# Substitutions in a minibinder for a bacterial PAS domain-containing protein

The starting design is a 66-residue minibinder that lies against a PAS domain-containing protein from Alphaproteobacteria, mainly along its own first helix. All structures and binding effects described here come from computation rather than experiment.

Target, possibly one domain of the full protein: MTISKVPARVGDVATRLRHESSRVIFAYWLSLNDGRLPDYKLWDPIAVPKLMPWCTIVERGGETGFQLRFAGTAVCDFYGEEMTGQAIGGRMDEQARAYYFDGLEEVLTRPCACFMTMQARSKNGRDCLFESLSLPLANADGKSFRIMNHQVIIEEVTYGETKSRFALPDITEWIDIGAGVPDD

Starting design: MKKNVKLNKKEKEAVRKKFDILDLKIIVIRFMADSEELNPEEKKAEAELRKKMEEIREIYPSVFER

The predicted pose of the binder on its target:
Amino acid sequence: MTISKVPARVGDVATRLRHESSRVIFAYWLSLNDGRLPDYKLWDPIAVPKLMPWCTIVERGGETGFQLRFAGTAVCDFYGEEMTGQAIGGRMDEQARAYYFDGLEEVLTRPCACFMTMQARSKNGRDCLFESLSLPLANADGKSFRIMNHQVIIEEVTYGETKSRFALPDITEWIDIGAGVPDD
Amino acid sequence: MKKNVKLNKKEKEAVRKKFDILDLKIIVIRFMADSEELNPEEKKAEAELRKKMEEIREIYPSVFER
């Protein structure tokens, strides 16, 4: 097989993902269309069944402009509610929502992929730092219309620890899939 | 239906696997539907799967994290 030109930057991204689960799902997504935007029907949940409980699928819709087409049971259990079908961002403070939505817009419209670390609090008050990976998927016309997100806990606050470090999300990097990435 | 059934580690893993398979079936319904809204047959299928999942939670609460 002739080597598809998957940029050396793709290999660099894999080394910067902190958790093996993120690396596995990123490698899976890359395999679907040689590192380019894949058609959503190429994604087979049975290929990564242990990772799907921590996945969500985001699409345009709902009262905020983005909605969850699907939220895996592990995500729902973490927050203590069934989130499938719900609008995104209704419970986020305004600044965090604007930042997150700007990211979703770039993933969908450029398109590109990205990963970040994000703080979230469980239904039981446990503060966790997640590594989150956002991967676009195309419809039959080749237009990006859904985002497969995967998240995994990379740090947890134990009882008795301070909580001060969970104040802000930390965007790590944009991933160029052929249409460039947002500047700076 | 039994509540608070005591399970060893292997039994908990088997129950969780069964639960996760039901979740995957919901993923397939929601992922593969082309339209923004699920049709009535898809809604019914999802509801039946979610009912089975809730029954598992009721029978085996120790399988699910607090």

The binder's Leu24, Ile27 and Phe31 cover a largely hydrophobic target surface that includes Tyr40, Trp43, Pro45, Met52 and Phe70. Nearby, binder Arg30 lies against target Arg69, and binder Asp23 hydrogen-bonds to target Thr73. Salt bridges join binder Arg16 and Arg57 to target Asp77, and binder Arg50 to target Glu82.

Each step alters the reference, meaning the best design so far, and is compared with it.

## Step 1: A33K

A33K leaves predicted affinity about the same. This binder loop position trades a backbone hydrogen bond with target Arg69 for one with Arg146, while binder Asp34 picks up target Tyr40. The lysine side chain finds no steady partner, and alanine stays.

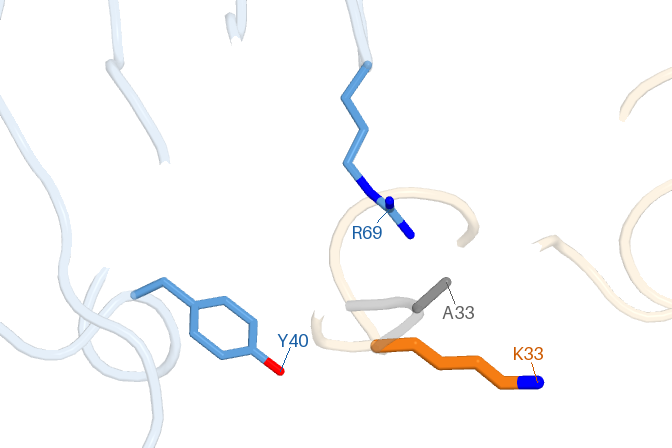
A33K near target Tyr40 and Arg69, with the old side chain gray, the new one orange and target residues blue. Here and below, any dashes link polar atoms that lie close in one sampled model; the text goes by what most predictions agree on, which may be fewer bonds.

## Step 2: I27V

With I27V, the modelled interaction is essentially unchanged. Valine, one carbon shorter, still meets target Pro45, Met52 and Phe70 from the first helix, so isoleucine's extra carbon seems to add little. The reference stands.

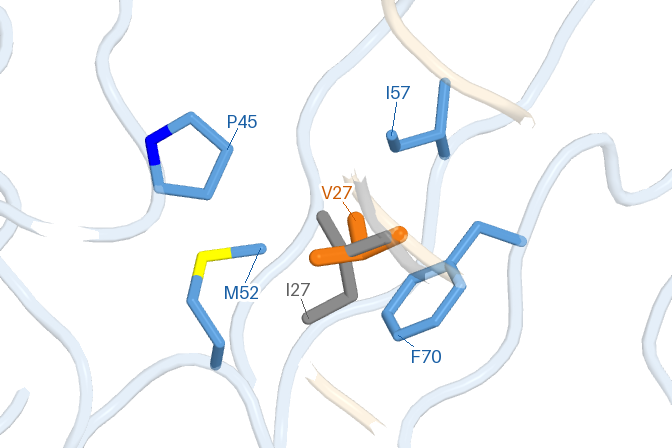
I27V among target Pro45, Met52, Ile57 and Phe70.

## Step 3: E65D

E65D makes no appreciable difference to predicted binding and is set aside. Neither acid, in the binder's terminal loop, keeps steady contact with the target.

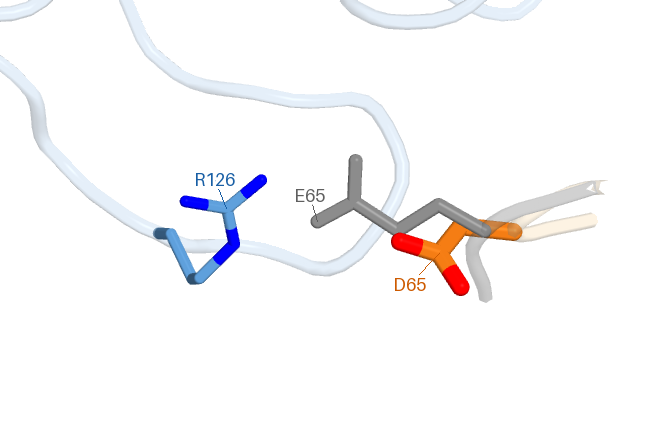
E65D with target Arg126.

## Step 4: A33L

The A33L variant is predicted to bind about as tightly as the reference and is not kept. As with lysine, the backbone hydrogen bond moves from target Arg69 to Arg146. Side-chain identity appears to matter little here.

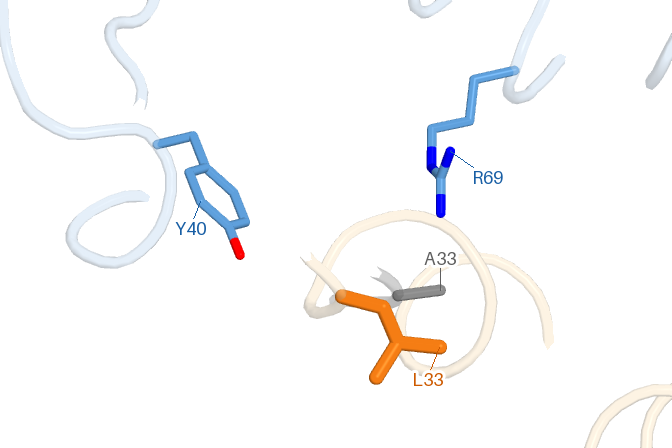
A33L near target Tyr40 and Arg69.

## Step 5: I27L

I27L is predicted to bind far more tightly and becomes the reference. Leucine touches the same target residues, Pro45, Met52 and Phe70, while binder Asp20 takes over a hydrogen bond to target Thr73 from Asp23. These contacts hardly explain so large a gain. Unlike isoleucine and valine, leucine is unbranched at the beta carbon, which may suit both the helix and this surface.

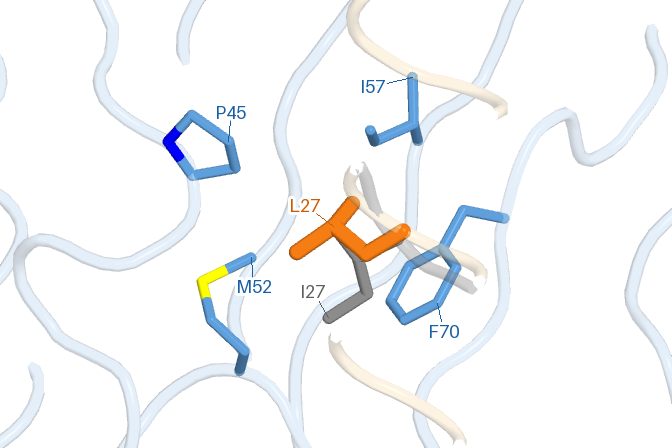
I27L among target Pro45, Met52, Ile57 and Phe70.

## Step 6: R16N/R57H

R16N/R57H gives a much poorer predicted binder, with no reliable placement on the target, and is rejected. In the reference these arginines, one on each helix, form salt bridges with target Asp77, and Arg16 also hydrogen-bonds to target Thr73. Shorter, largely neutral replacements probably cannot maintain this pairing, though their separate effects are unknown.

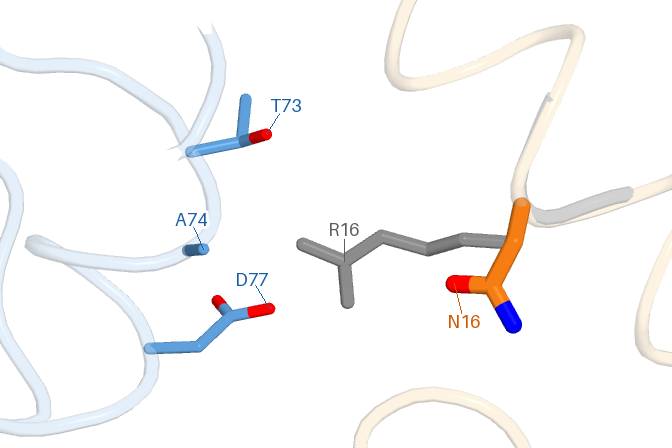
R16N near target Thr73, Ala74 and Asp77, with the variant laid onto the earlier design's pose.

## Step 7: F31L

Predicted affinity holds roughly level with F31L, so phenylalanine remains. Leucine keeps target Trp43, Pro45 and Ile57, gives up Tyr40 and Leu137, and gains a backbone hydrogen bond with Arg146. An aromatic ring is evidently not essential in this pocket.

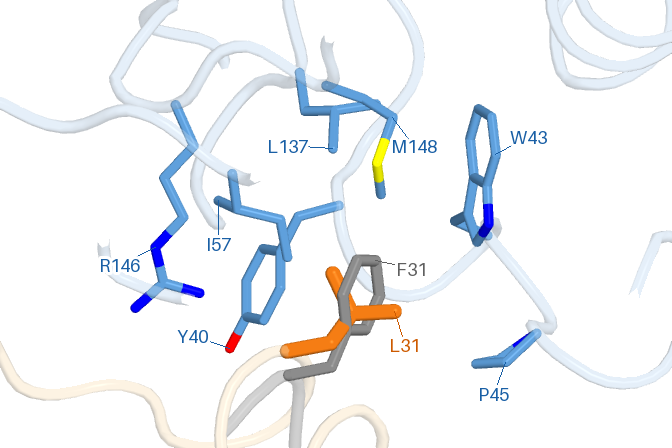
F31L among target Tyr40, Trp43, Pro45, Ile57, Leu137, Arg146 and Met148.

## Step 8: F64V

The modelled interaction gets weaker with F64V, which is dropped. Phenylalanine in this terminal loop only grazes target Asp77 and Lys123, and valine only Asp77, while binder Arg66 settles against target Ala74 and Asp77. The contacts offer no clear cause.

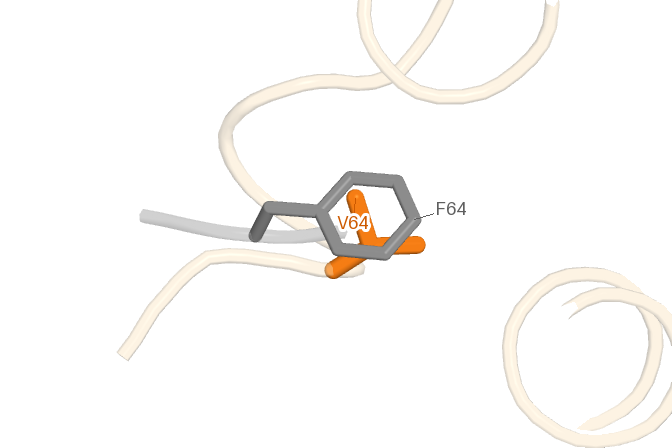
F64V, with the old binder laid onto the new pose and no target residue close enough to draw.

## Step 9: F19Y

F19Y is predicted to stabilize the complex and is carried forward. Either ring rests on target Thr73 from the first helix, and the added hydroxyl makes no steady hydrogen bond. It may simply suit this polar edge of the interface. The gain comes even though binder Asp23 and Arg57 now lie near like charges, target Glu82 and Lys123 respectively.

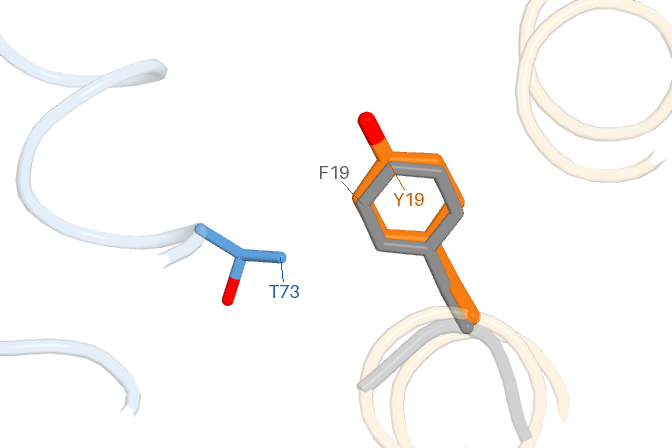
F19Y beside target Thr73.

## Step 10: F31E/A33Y

Predicted affinity is far lower for F31E/A33Y, and the pair is discarded. Glu31 forms salt bridges with target Arg69 and Arg146 but abandons the hydrophobic pocket, while Tyr33, like alanine, hardly reaches the target. Since position 33 tolerated other changes, the vacated pocket is the likelier cause, although neither substitution is tested alone.

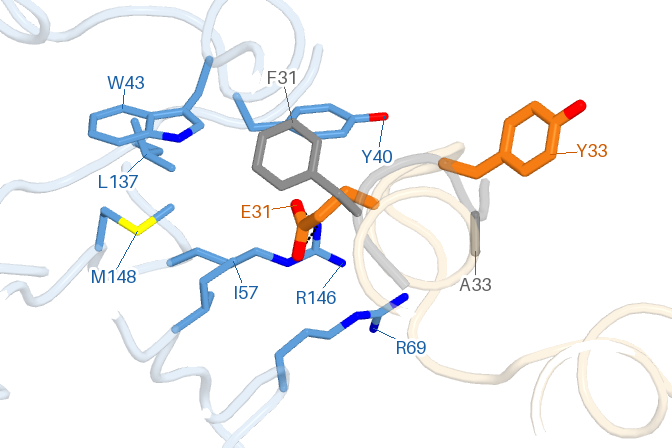
F31E/A33Y with target Tyr40, Trp43, Ile57, Arg69, Leu137, Arg146 and Met148.

## Step 11: V28A

V28A is predicted to destabilize the complex severely and is not adopted. Valine only brushes target Pro45 and Ile46, but alanine loses even that, and binder Leu27 parts from target Met52. Val28 may therefore help seat the first helix.

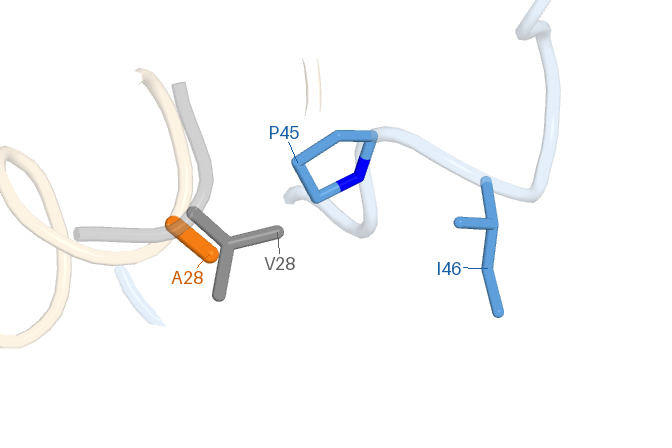
V28A beside target Pro45 and Ile46.

## Step 12: R30Y

With R30Y, the design is predicted to bind much more weakly, so arginine stays. Arg30 lies along target Arg69 and Thr84 and makes hydrogen bonds with Arg69, including to its backbone. Tyrosine retains only the packing against Arg69, and binder Ser35 also loses its bond to that residue. A rigid ring seems unable to replace arginine's flexible reach and hydrogen-bond donors.

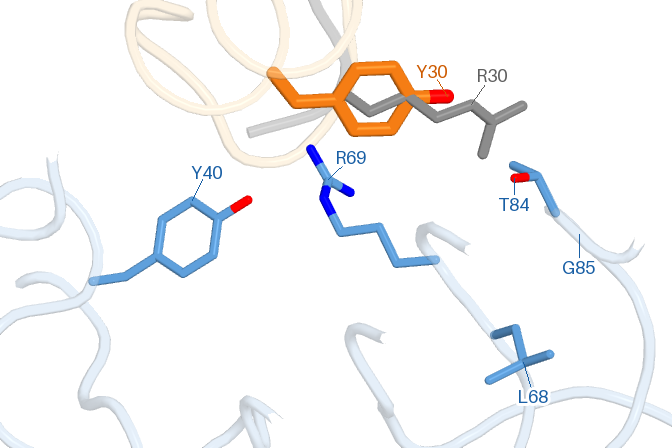
R30Y with target Tyr40, Leu68, Arg69, Thr84 and Gly85.

## Step 13: D23E/F31V

D23E/F31V lowers predicted affinity sharply and is rejected. The variant cannot be positioned with confidence, so its contacts are unknown. Glutamate may crowd target Phe70 and Thr73, where Asp23 sits, or valine may underfill the pocket that Phe31 occupies; the two possibilities cannot be separated.

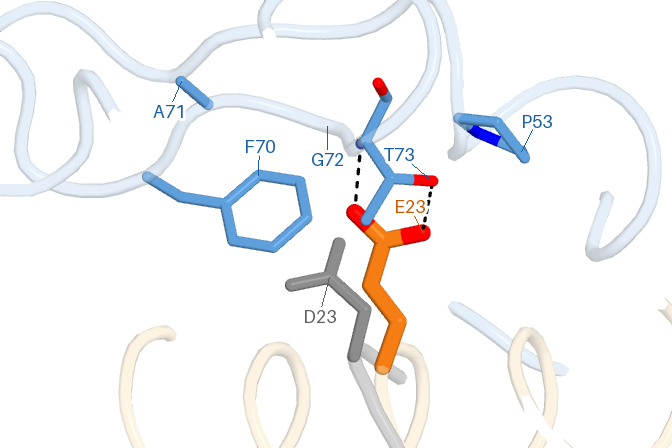
D23E near target Pro53, Phe70, Ala71, Gly72 and Thr73.

## Step 14: L27F

L27F is about as good a predicted binder as the reference, which keeps leucine. The ring adds target Ile57 and Met148 to the existing partners without a net gain. Phenylalanine also lacks a beta branch, consistent with shape near the backbone mattering more than size.

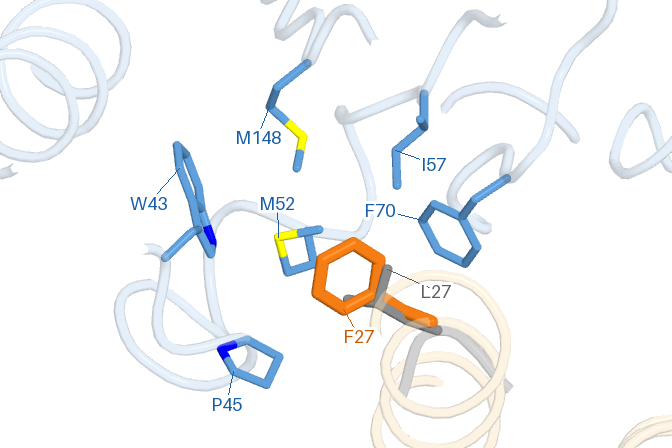
L27F among target Trp43, Pro45, Met52, Ile57, Phe70 and Met148.

## Step 15: D20E

D20E weakens the modelled interaction and is not retained. The longer acid leans on target Pro53 instead of hydrogen-bonding to Thr73, and binder Arg16 loses its salt bridge with target Asp77. Aspartate's shorter reach appears to fit this polar network.

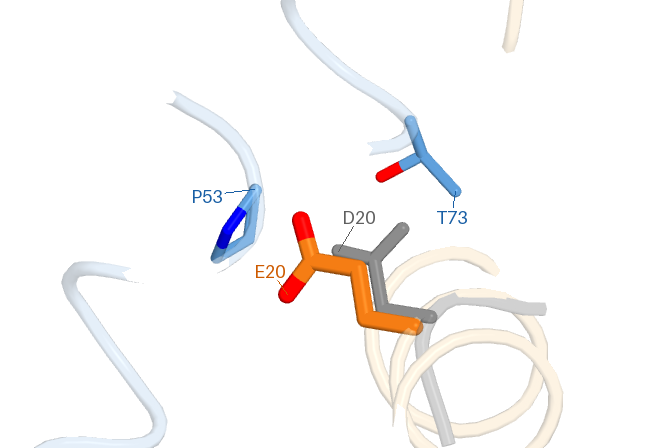
D20E near target Pro53 and Thr73.

## Step 16: L24V/R50H

The L24V/R50H pair is predicted to bind far more weakly, leaving the reference in place. Valine loses leucine's hold on target Pro49 and Met52 and only skims Pro45 and Ile46. On the second helix, histidine still touches target Glu82 but forms no salt bridge. Either loss could contribute.

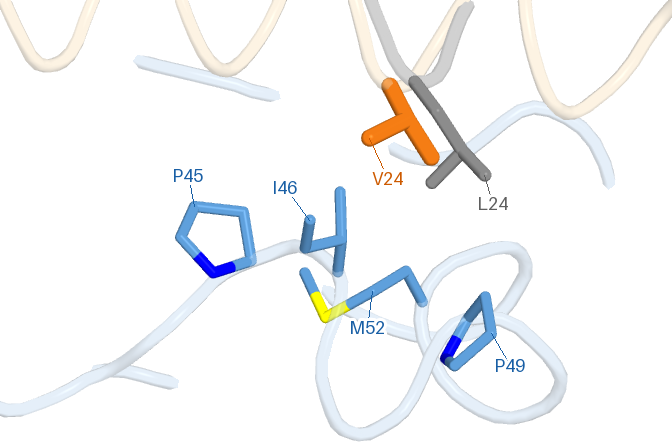
L24V with target Pro45, Ile46, Pro49 and Met52.

## Step 17: L24Y

L24Y also yields a much poorer predicted binder and is dropped. Like valine, tyrosine leaves target Pro49 and Met52 for glancing contact with Pro45 and Ile46. This single substitution suggests that the site depends on leucine's shape, which extra bulk cannot replace.

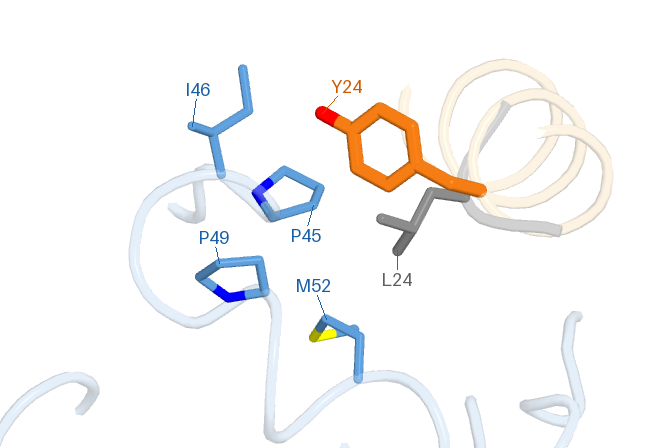
L24Y with target Pro45, Ile46, Pro49 and Met52.

## Step 18: D23S/M32F

Predicted affinity is higher with D23S/M32F, and both substitutions are kept. Serine gives up aspartate's hydrogen bond to the target Thr73 backbone and most of its packing on Phe70 and Thr73, but removes a negative charge near target Glu82. Phe32 reaches target Pro45, where methionine had no steady contact. Reduced repulsion, added packing or both may be responsible.

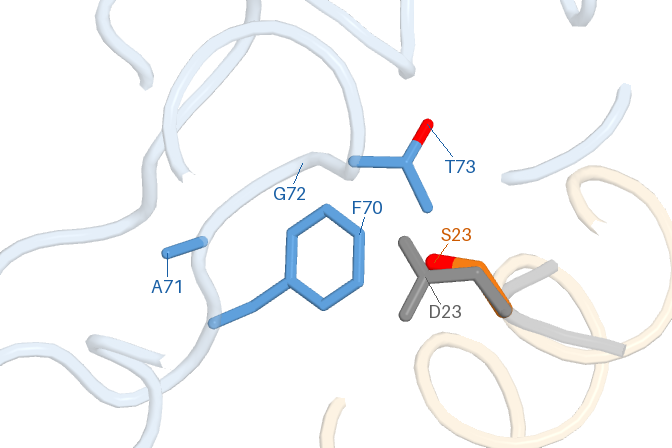
D23S near target Phe70, Ala71, Gly72 and Thr73.

## The resulting design

The best design overall is F19Y/D23S/I27L/M32F. It is predicted to bind far more tightly than the starting design, with a confidently modelled interface.

Final sequence: MKKNVKLNKKEKEAVRKKYDILSLKILVIRFFADSEELNPEEKKAEAELRKKMEEIREIYPSVFER

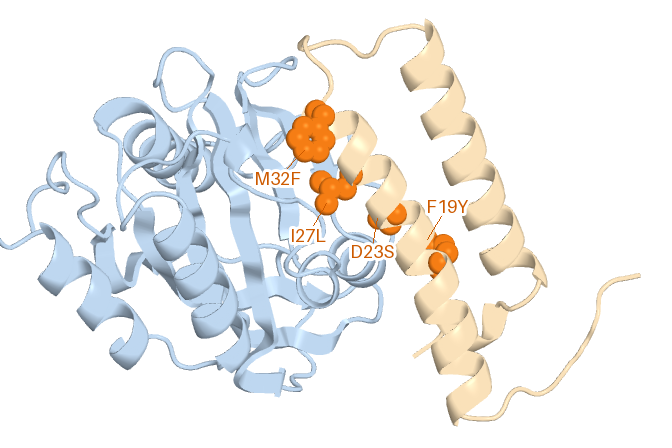
The final complex, with the target pale blue, the binder pale orange and side chains that differ from the start shown as orange spheres.

## What this target wants from a binder

The predictions favor a helix with a well-fitted hydrophobic face. On the binder, that means leucine at 24 against target Pro49 and Met52, leucine or phenylalanine at 27 against Pro45, Met52 and Phe70, and phenylalanine or leucine at 31 beside Trp43 and Ile57, with Val28 in support.

Around this core, they favor binder Arg30 against target Arg69, and binder Tyr19 and Asp20 at target Thr73. Binder arginines facing target Asp77 and Glu82 appear worth keeping, and Ser23 with Phe32 appears helpful, although all this evidence comes from paired substitutions. Binder positions 33 and 65 look tolerant, whereas Phe64 is preferred to valine despite its slight contact.

The models argue against beta branching at binder position 27, tyrosine at 24 or 30, alanine at 28, a longer acid at 20 and probably a charge at 31. Additional contacts, even salt bridges, do not by themselves raise predicted affinity.